# Reading a nanobody interface, change by change

The target is a YqcC-like domain-containing protein from Vibrio, possibly a single domain of it: MPTQHQVSALLAQLETQMSALQLWQASSPSQAALSSEQPFAIDTLEPNEWLQWIFIVRINALIEQKQPLPTGFEILPYFEQVGKNQPEMETLLQTISQLDKAFTPC

The starting binder is a 120-residue nanobody: QVQLVESGGGLVQPGGSLRLSCAASGFTISDRKSSWVRQAPGEGFEWVSSIDTGGTTYDGDSAKGRFTTSRDDAKNTLYLQMSNLQPEDTGVYYCATEAPTPNGLKVYSWGQGTQVTVSS

Predicted starting complex, target first:
Amino acid sequence: MPTQHQVSALLAQLETQMSALQLWQASSPSQAALSSEQPFAIDTLEPNEWLQWIFIVRINALIEQKQPLPTGFEILPYFEQVGKNQPEMETLLQTISQLDKAFTPC
Amino acid sequence: QVQLVESGGGLVQPGGSLRLSCAASGFTISDRKSSWVRQAPGEGFEWVSSIDTGGTTYDGDSAKGRFTTSRDDAKNTLYLQMSNLQPEDTGVYYCATEAPTPNGLKVYSWGQGTQVTVSS
Repeated sequence: MPTQHQVSALLAQLETQMSALQLWQASSPSQAALSSEQPFAIDTLEPNEWLQWIFIVRINALIEQKQPLPTGFEILPYFEQVGKNQPEMETLLQTISQLDKAFTPC
Repeated sequence: QVQLVESGGGLVQPGGSLRLSCAASGFTISDRKSSWVRQAPGEGFEWVSSIDTGGTTYDGDSAKGRFTTSRDDAKNTLYLQMSNLQPEDTGVYYCATEAPTPNGLKVYSWGQGTQVTVSS
């Protein structure tokens, strides 16, 4: 079973990788963009924006508050389509794969 | 483990019909809001339709009057019935389900997609 420590380490690794690819932003998207009701906010956010400003922020908040982590999802298939034909994305996709496995119930 | 597998795509002529399926495993499909999303070549993703846990459907502009989303709880499967297909409907169709979370975070399971090609 995943631990909060394991997930926190993977999220930090993801931030480092996103920064190296110039996908990590200094300024948040608008509150309207963050409030999208569509899967992965596909109407208002780029994939890296959803990852940084929705997923990473909210999972880190759960860890900080010592709340249970969510299960029963996988984000890798979405990001595999985003990264198709972009070999520089391979390492980032490997970290996302590890995150999906960490969130999968035993 | 959670898995979504789309099928039913293929090549059709303009005006034709297809029924897409999304088979869910590792969870009960009726417990989650589910959506169909598509991506045309060289374009971003477009939301097509959703069905909530109560069975109420919500259609995007592209689905209005032509596509019907449904769910078969006994088969744990989501469907998209498409009619009067046109070349602009060409793309990869994905299903996505909203996983439950403790803090209102909306995370999703996303399928691998099924190709729909509408061409004369």

The site combines target helices bearing Trp50, Phe55, Arg58, Leu62 and Tyr78 with target loops around Pro39 and Gly72. The binder meets it through CDR3, CDR1 and part of its framework. Numbering runs sequentially along each chain rather than following an antibody scheme.

Nothing here was measured in a lab: structures and outcomes alike are computer predictions. Each variant is made from, and compared with, the incumbent, the best design so far.

## CDR3 and the target's helices and loops

Q: Would replacing the incumbent with the N103Q variant improve predicted binding?

A: No, it is a lateral move. The longer amide keeps this CDR3 position's backbone hydrogen bond to target Arg58 and trades contact with target Leu62 for a hydrogen bond to target Gln67. The exchange seems to break even, and Asn103 stays.

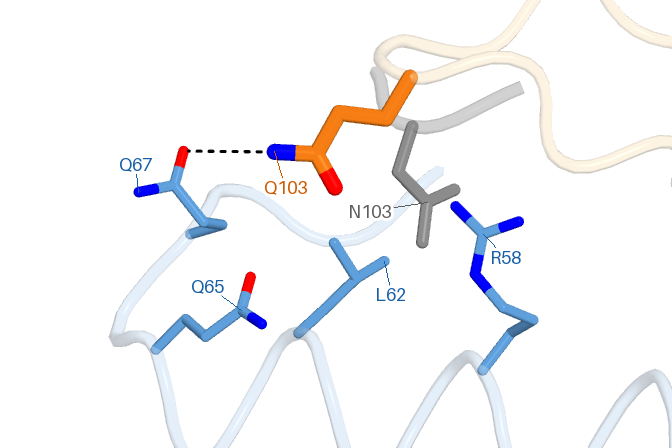
N103Q beside target Arg58, Leu62, Gln65 and Gln67, with the old side chain gray, the new one orange and target residues blue. The close-ups each come from a single predicted structure, whose polar contacts are dashed; the discussion ignores those that don't recur across predictions.

Q: Is the binder improved by Y108M?

A: It appears not; predicted binding worsens. Binder Tyr108 lies against target Pro39 and Phe40, whereas methionine keeps only Pro39. A flexible chain is probably a poor substitute for a broad ring against these cyclic side chains. Tyrosine stays.

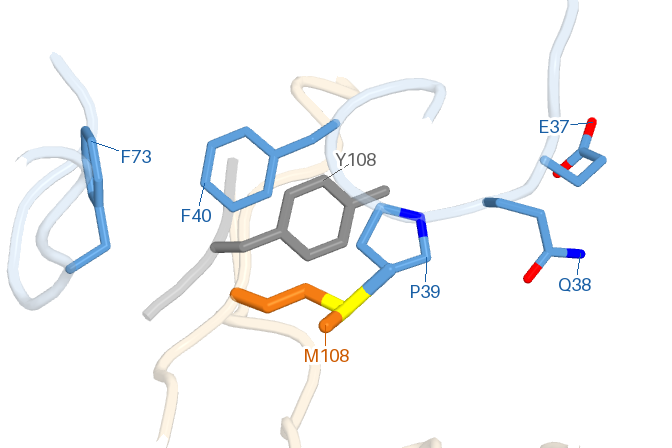
Y108M with target Gln38, Pro39, Phe40 and Phe73.

Q: How does binding shift, if at all, with P100L, N103Y and V107Y together?

A: It is predicted to fall sharply, so all are dropped. Binder Leu100 makes no lasting contact, and Tyr103 reaches target Gln67 and Pro68 but loses the bond to target Arg58. Binder Tyr107 keeps target Phe73 and trades Phe55 for Pro70. Two added rings may fit poorly, though no single change can be blamed.

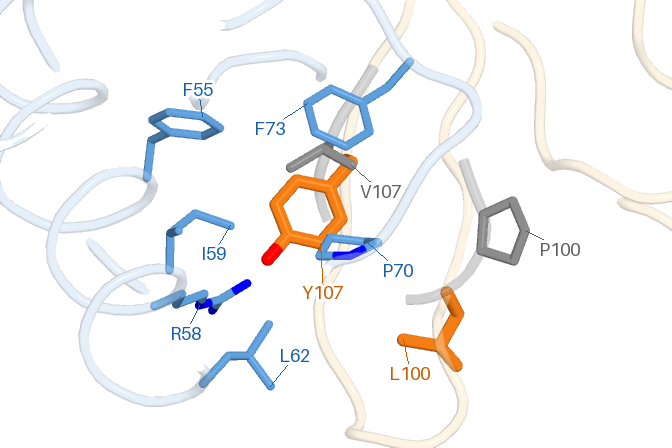
V107Y and P100L with target Phe55, Leu62, Pro70 and Phe73.

Q: What is the call on S109T: keep, cut or indifferent?

A: Keep; predicted binding improves, making this the incumbent. Binder Ser109 hydrogen-bonds to the backbone of target Gly72, while threonine only grazes target residues 72–74. However, binder Val2 gains contact with target Phe73, and binder Tyr108 with target Trp50. The branched side chain may help seat its neighbours.

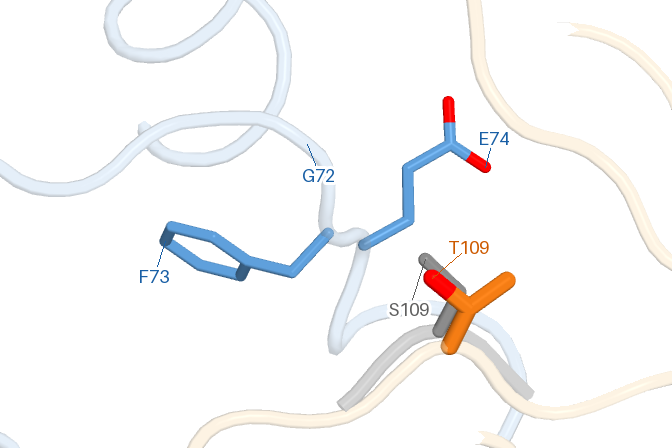
S109T beside target Gly72, Phe73 and Glu74.

Q: True or false: P102E alters predicted binding?

A: False; the variant is expected to bind about as well. Neither proline nor glutamate at this CDR3 position keeps a steady hold on the target, which may explain the tolerance. Pro102 stays.

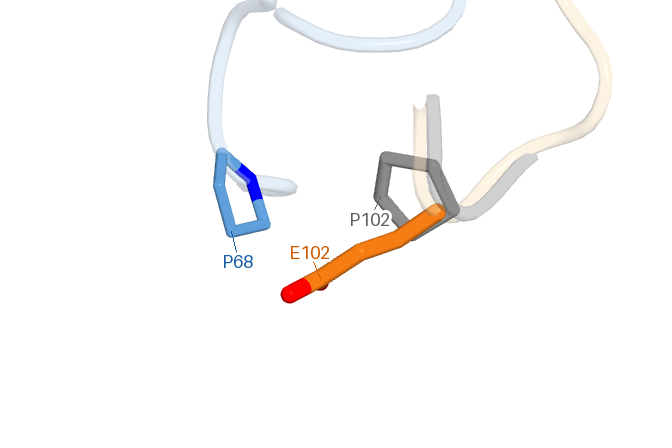
P102E near target Pro68.

## CDR1 and the target's loops

Q: What is the predicted effect of S35N?

A: Neutral. Serine and asparagine both rest against target Pro39. Elsewhere, the binder's framework gains contact with target Gln81, while binder Val2 and Arg32 let go of the target loop around Gly72. These shifts may offset each other, and Ser35 stays.

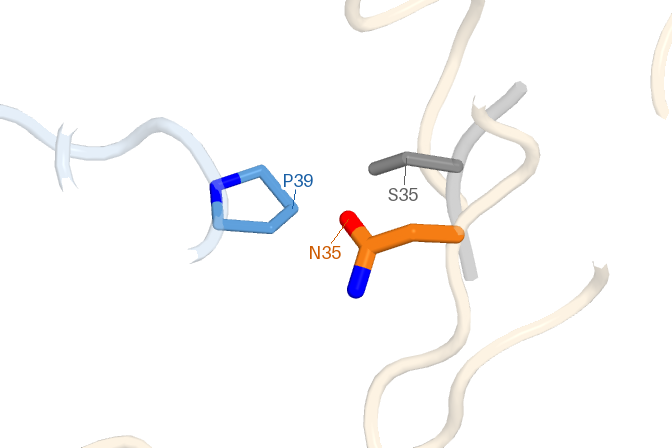
S35N beside target Pro39.

Q: Would a variant combining R32L in CDR1 with A96G and G104N in CDR3 improve on the incumbent?

A: No, it is a predicted setback and is discarded. Leucine cannot reproduce binder Arg32's hydrogen bond to the backbone of target Gly72, and glycine removes the methyl that binder Ala96 sets against target Pro39. Binder Asn104 adds a backbone hydrogen bond to target Arg58, but the whole pose moves, so the changes cannot be judged separately.

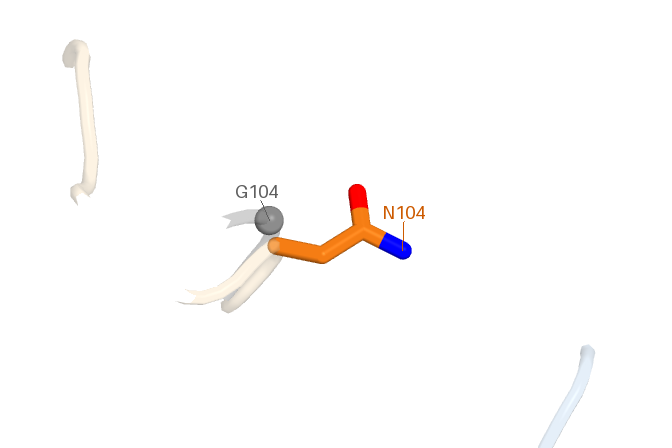
G104N, with no target residue close enough to be drawn.

Q: Is the binder improved by R32Y?

A: It appears not; predicted binding is far worse. Tyrosine finds no stable partner in place of target Gly72, and binder Val2 and Val107 lose contacts too. Arginine's long, flexible hydrogen-bond donor plausibly suits an exposed backbone better than a rigid ring does. Arg32 stays.

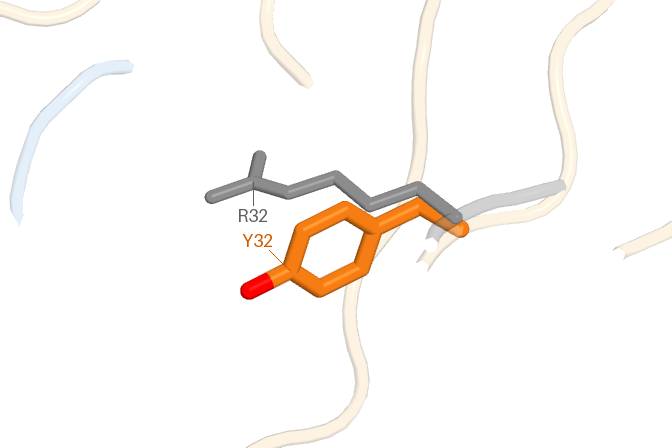
R32Y, with the old binder laid onto the new pose and no target residue close enough to be drawn.

Q: Which way, if any, does binding shift with R32F?

A: Steeply downward, in the prediction, so arginine stays again. Phenylalanine has no side-chain donor for target Gly72, and binder Val2 again leaves that loop. S35N loses the same bond at no net cost, so a poorly accommodated ring may matter as well as the missing bond.

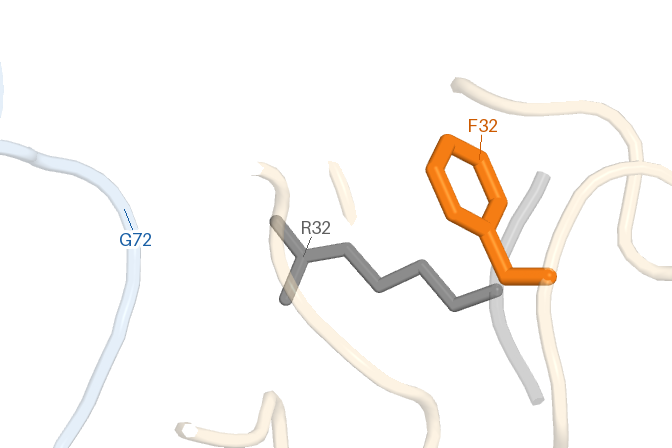
R32F near target Gly72.

## CDR3 along the hydrophobic surface

Q: Keep, cut or indifferent: how does L105I fare?

A: Keep; computed binding improves, and this becomes the incumbent. Binder Leu105 touches target Arg58 and Ile59, whereas isoleucine retains only Arg58. Binder Asn103 also loses its backbone bond to that arginine. The contacts do not explain the gain, though branching near the backbone might steady the loop.

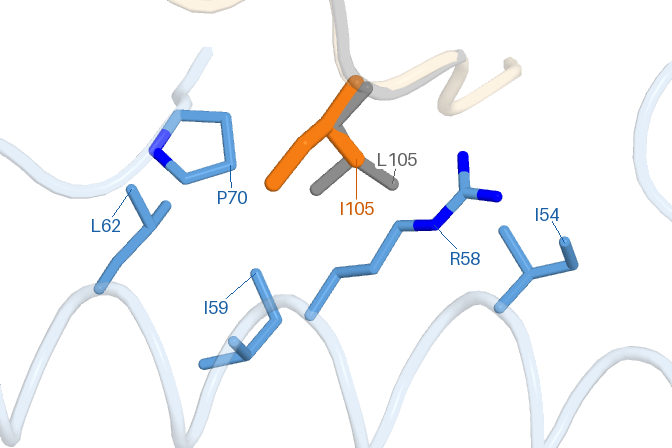
L105I among target Ile54, Arg58, Ile59 and Leu62.

Q: True or false: N103Q alters predicted binding now that Ile105 is present?

A: False; it is again about level, and Asn103 stays. Glutamine keeps contact with target Leu62, restores the backbone bond to target Arg58 and adds a hydrogen bond to the backbone of target Pro68. Such bonds may yield little because they replace bonds to water.

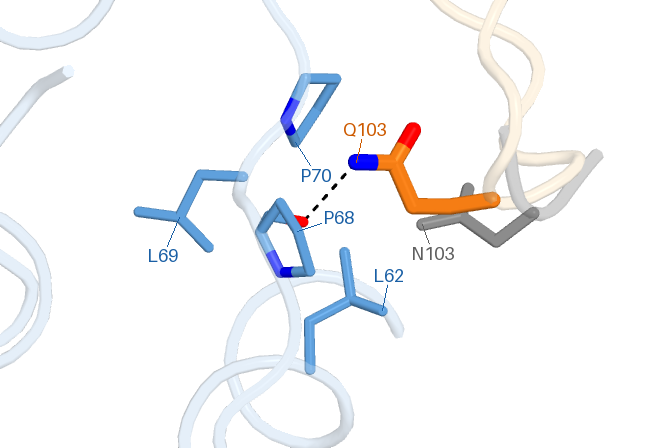
N103Q with target Leu62, Pro68, Leu69 and Pro70.

Q: What does Y108H do to predicted binding?

A: Weakens. In the incumbent, Tyr108 touches target Pro39, Phe40 and Trp50, hydrogen-bonds to the backbone of target Gln38, and pairs backbone to backbone with target Glu74. Histidine keeps only Pro39 and Phe40. Its smaller, more polar ring probably fills the space less well, and tyrosine stays.

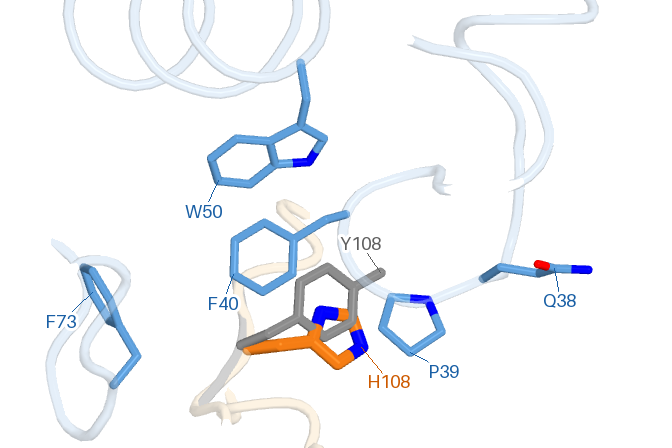
Y108H among target Gln38, Pro39, Phe40 and Trp50.

## The CDR loops together

Q: Would a variant with D52S in CDR2, plus N103Q and V107L in CDR3, improve on the incumbent?

A: Yes, it is a predicted improvement, and all carry forward. Binder Leu107 adds target Trp50 and Pro70 to valine's partners, Phe55 and Phe73, although binder Tyr108 loses Trp50. Binder Gln103 reaches target Pro68 and Pro70, while position 52 stays out of steady contact. Since N103Q alone is neutral, fuller hydrophobic packing by leucine is an attractive explanation, but it is not isolated.

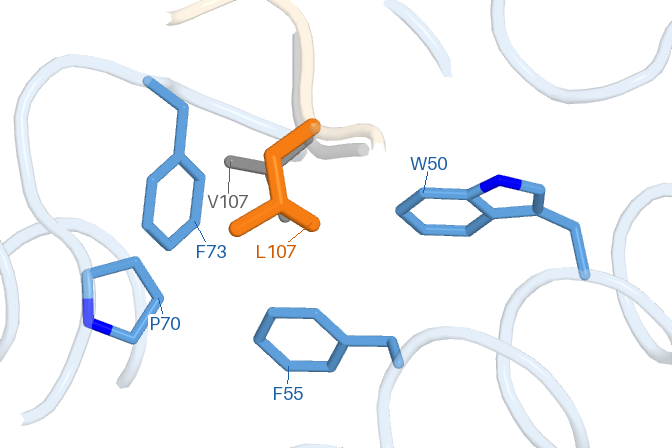
V107L among target Trp50, Phe55, Pro70 and Phe73.

Q: Is the binder improved by combining K33R in CDR1, Y58S in CDR2, and A99V and P100E in CDR3?

A: It appears so; predicted binding rises, giving a new incumbent. Binder Lys33 only brushes target Glu37, whereas arginine hydrogen-bonds to its backbone. Binder Val99, like alanine, skims target residues 71–73, and binder positions 58 and 100 have no lasting contact before or after. Binder Gln103 and Tyr108 each lose a hydrogen bond. Arginine's reach may help, but the credit belongs to the set.

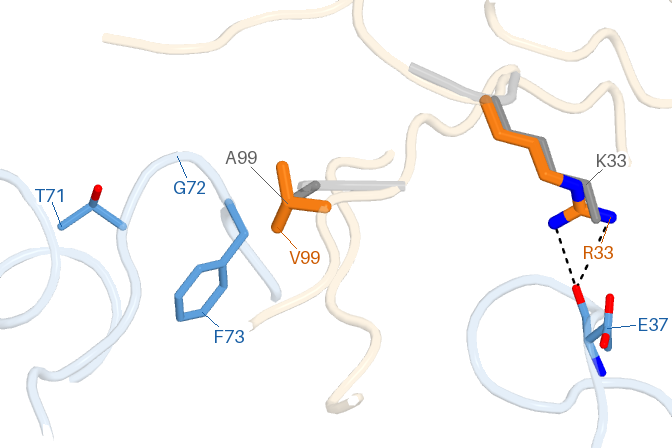
A99V and K33R with target Glu37, Thr71, Gly72 and Phe73.

## CDR3 between the target's loops

Q: How does binding shift, if at all, with A96I, V99K, Y108N and T109V?

A: It drops a long way in the prediction, and none is kept. Binder Ile96 still meets target Pro39, Lys99 bonds to the backbone of target Thr71, Asn108 retains tyrosine's partners, and Val109 only grazes the target. Binder Val2 and Arg32, however, detach from the target's Gly72 loop. Losing the ring at 108 may contribute, but the cause cannot be singled out.

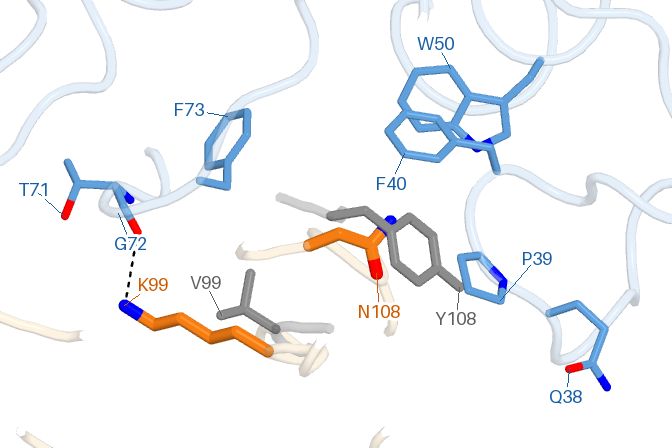
Y108N and V99K with target Pro39, Phe40, Thr71 and Gly72.

Q: What is the call on Y108I: keep, cut or indifferent?

A: Cut; predicted binding is far worse. Tyrosine rests on target Pro39 and Phe40 and pairs with the backbone of target Glu74. With isoleucine, no reliable binding arrangement emerges, so its contacts cannot be read. Hydrophobicity alone seems insufficient here.

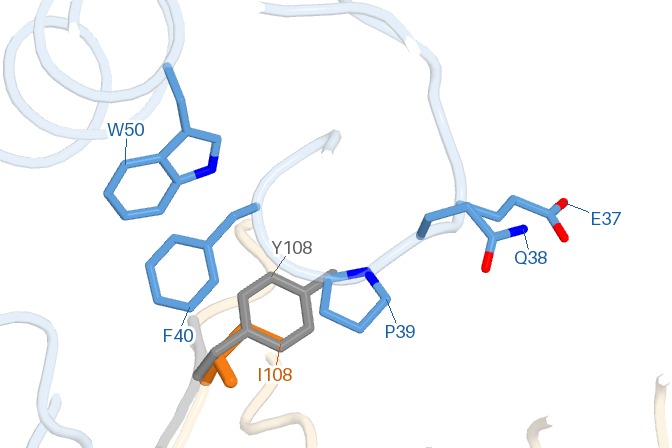
Y108I with target Gln38, Pro39, Phe40 and Trp50.

## What the target asks of a binder

The best design carries K33R, D52S, Y58S, A99V, P100E, N103Q, L105I, V107L and S109T. It is predicted to bind far better than the start, with a confidently modelled interface.

Its sequence is: QVQLVESGGGLVQPGGSLRLSCAASGFTISDRRSSWVRQAPGEGFEWVSSISTGGTTSDGDSAKGRFTTSRDDAKNTLYLQMSNLQPEDTGVYYCATEVETPQGIKLYTWGQGTQVTVSS

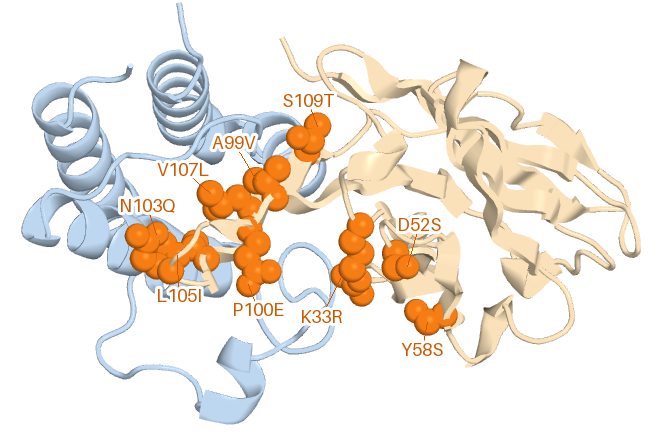
The final complex, with the target pale blue, the binder pale orange and side chains that differ from the start as orange spheres.

The predictions favor a hydrophobic CDR3 surface. Its main elements are tyrosine at 108 against target Pro39 and Phe40, isoleucine at 105 beside target Arg58 and Leu62, and an aliphatic residue at 107 among the target's aromatic rings. Leucine serves there, though its support comes from a combined variant. Threonine is preferred to serine at 109.

On the polar side, the predictions favor binder Arg32 reaching the backbone of target Gly72. Binder Arg33, also introduced in combination, bonds to the backbone of target Glu37, while binder Lys106 forms a salt bridge with that glutamate. In the framework, binder Val37, Phe45 and Trp110 together cover target Phe40, Ile42, Pro77 and Tyr78, and binder Tyr94 bonds to target Gln81. Lys106 and these framework residues are never varied, so their importance is inferred from the structures.

Binder positions 35, 102 and 103 tolerate the polar changes tried singly. The predictions argue against aromatic rings at 32, against methionine, histidine or isoleucine at 108, and against assuming that an extra hydrogen bond makes a better design.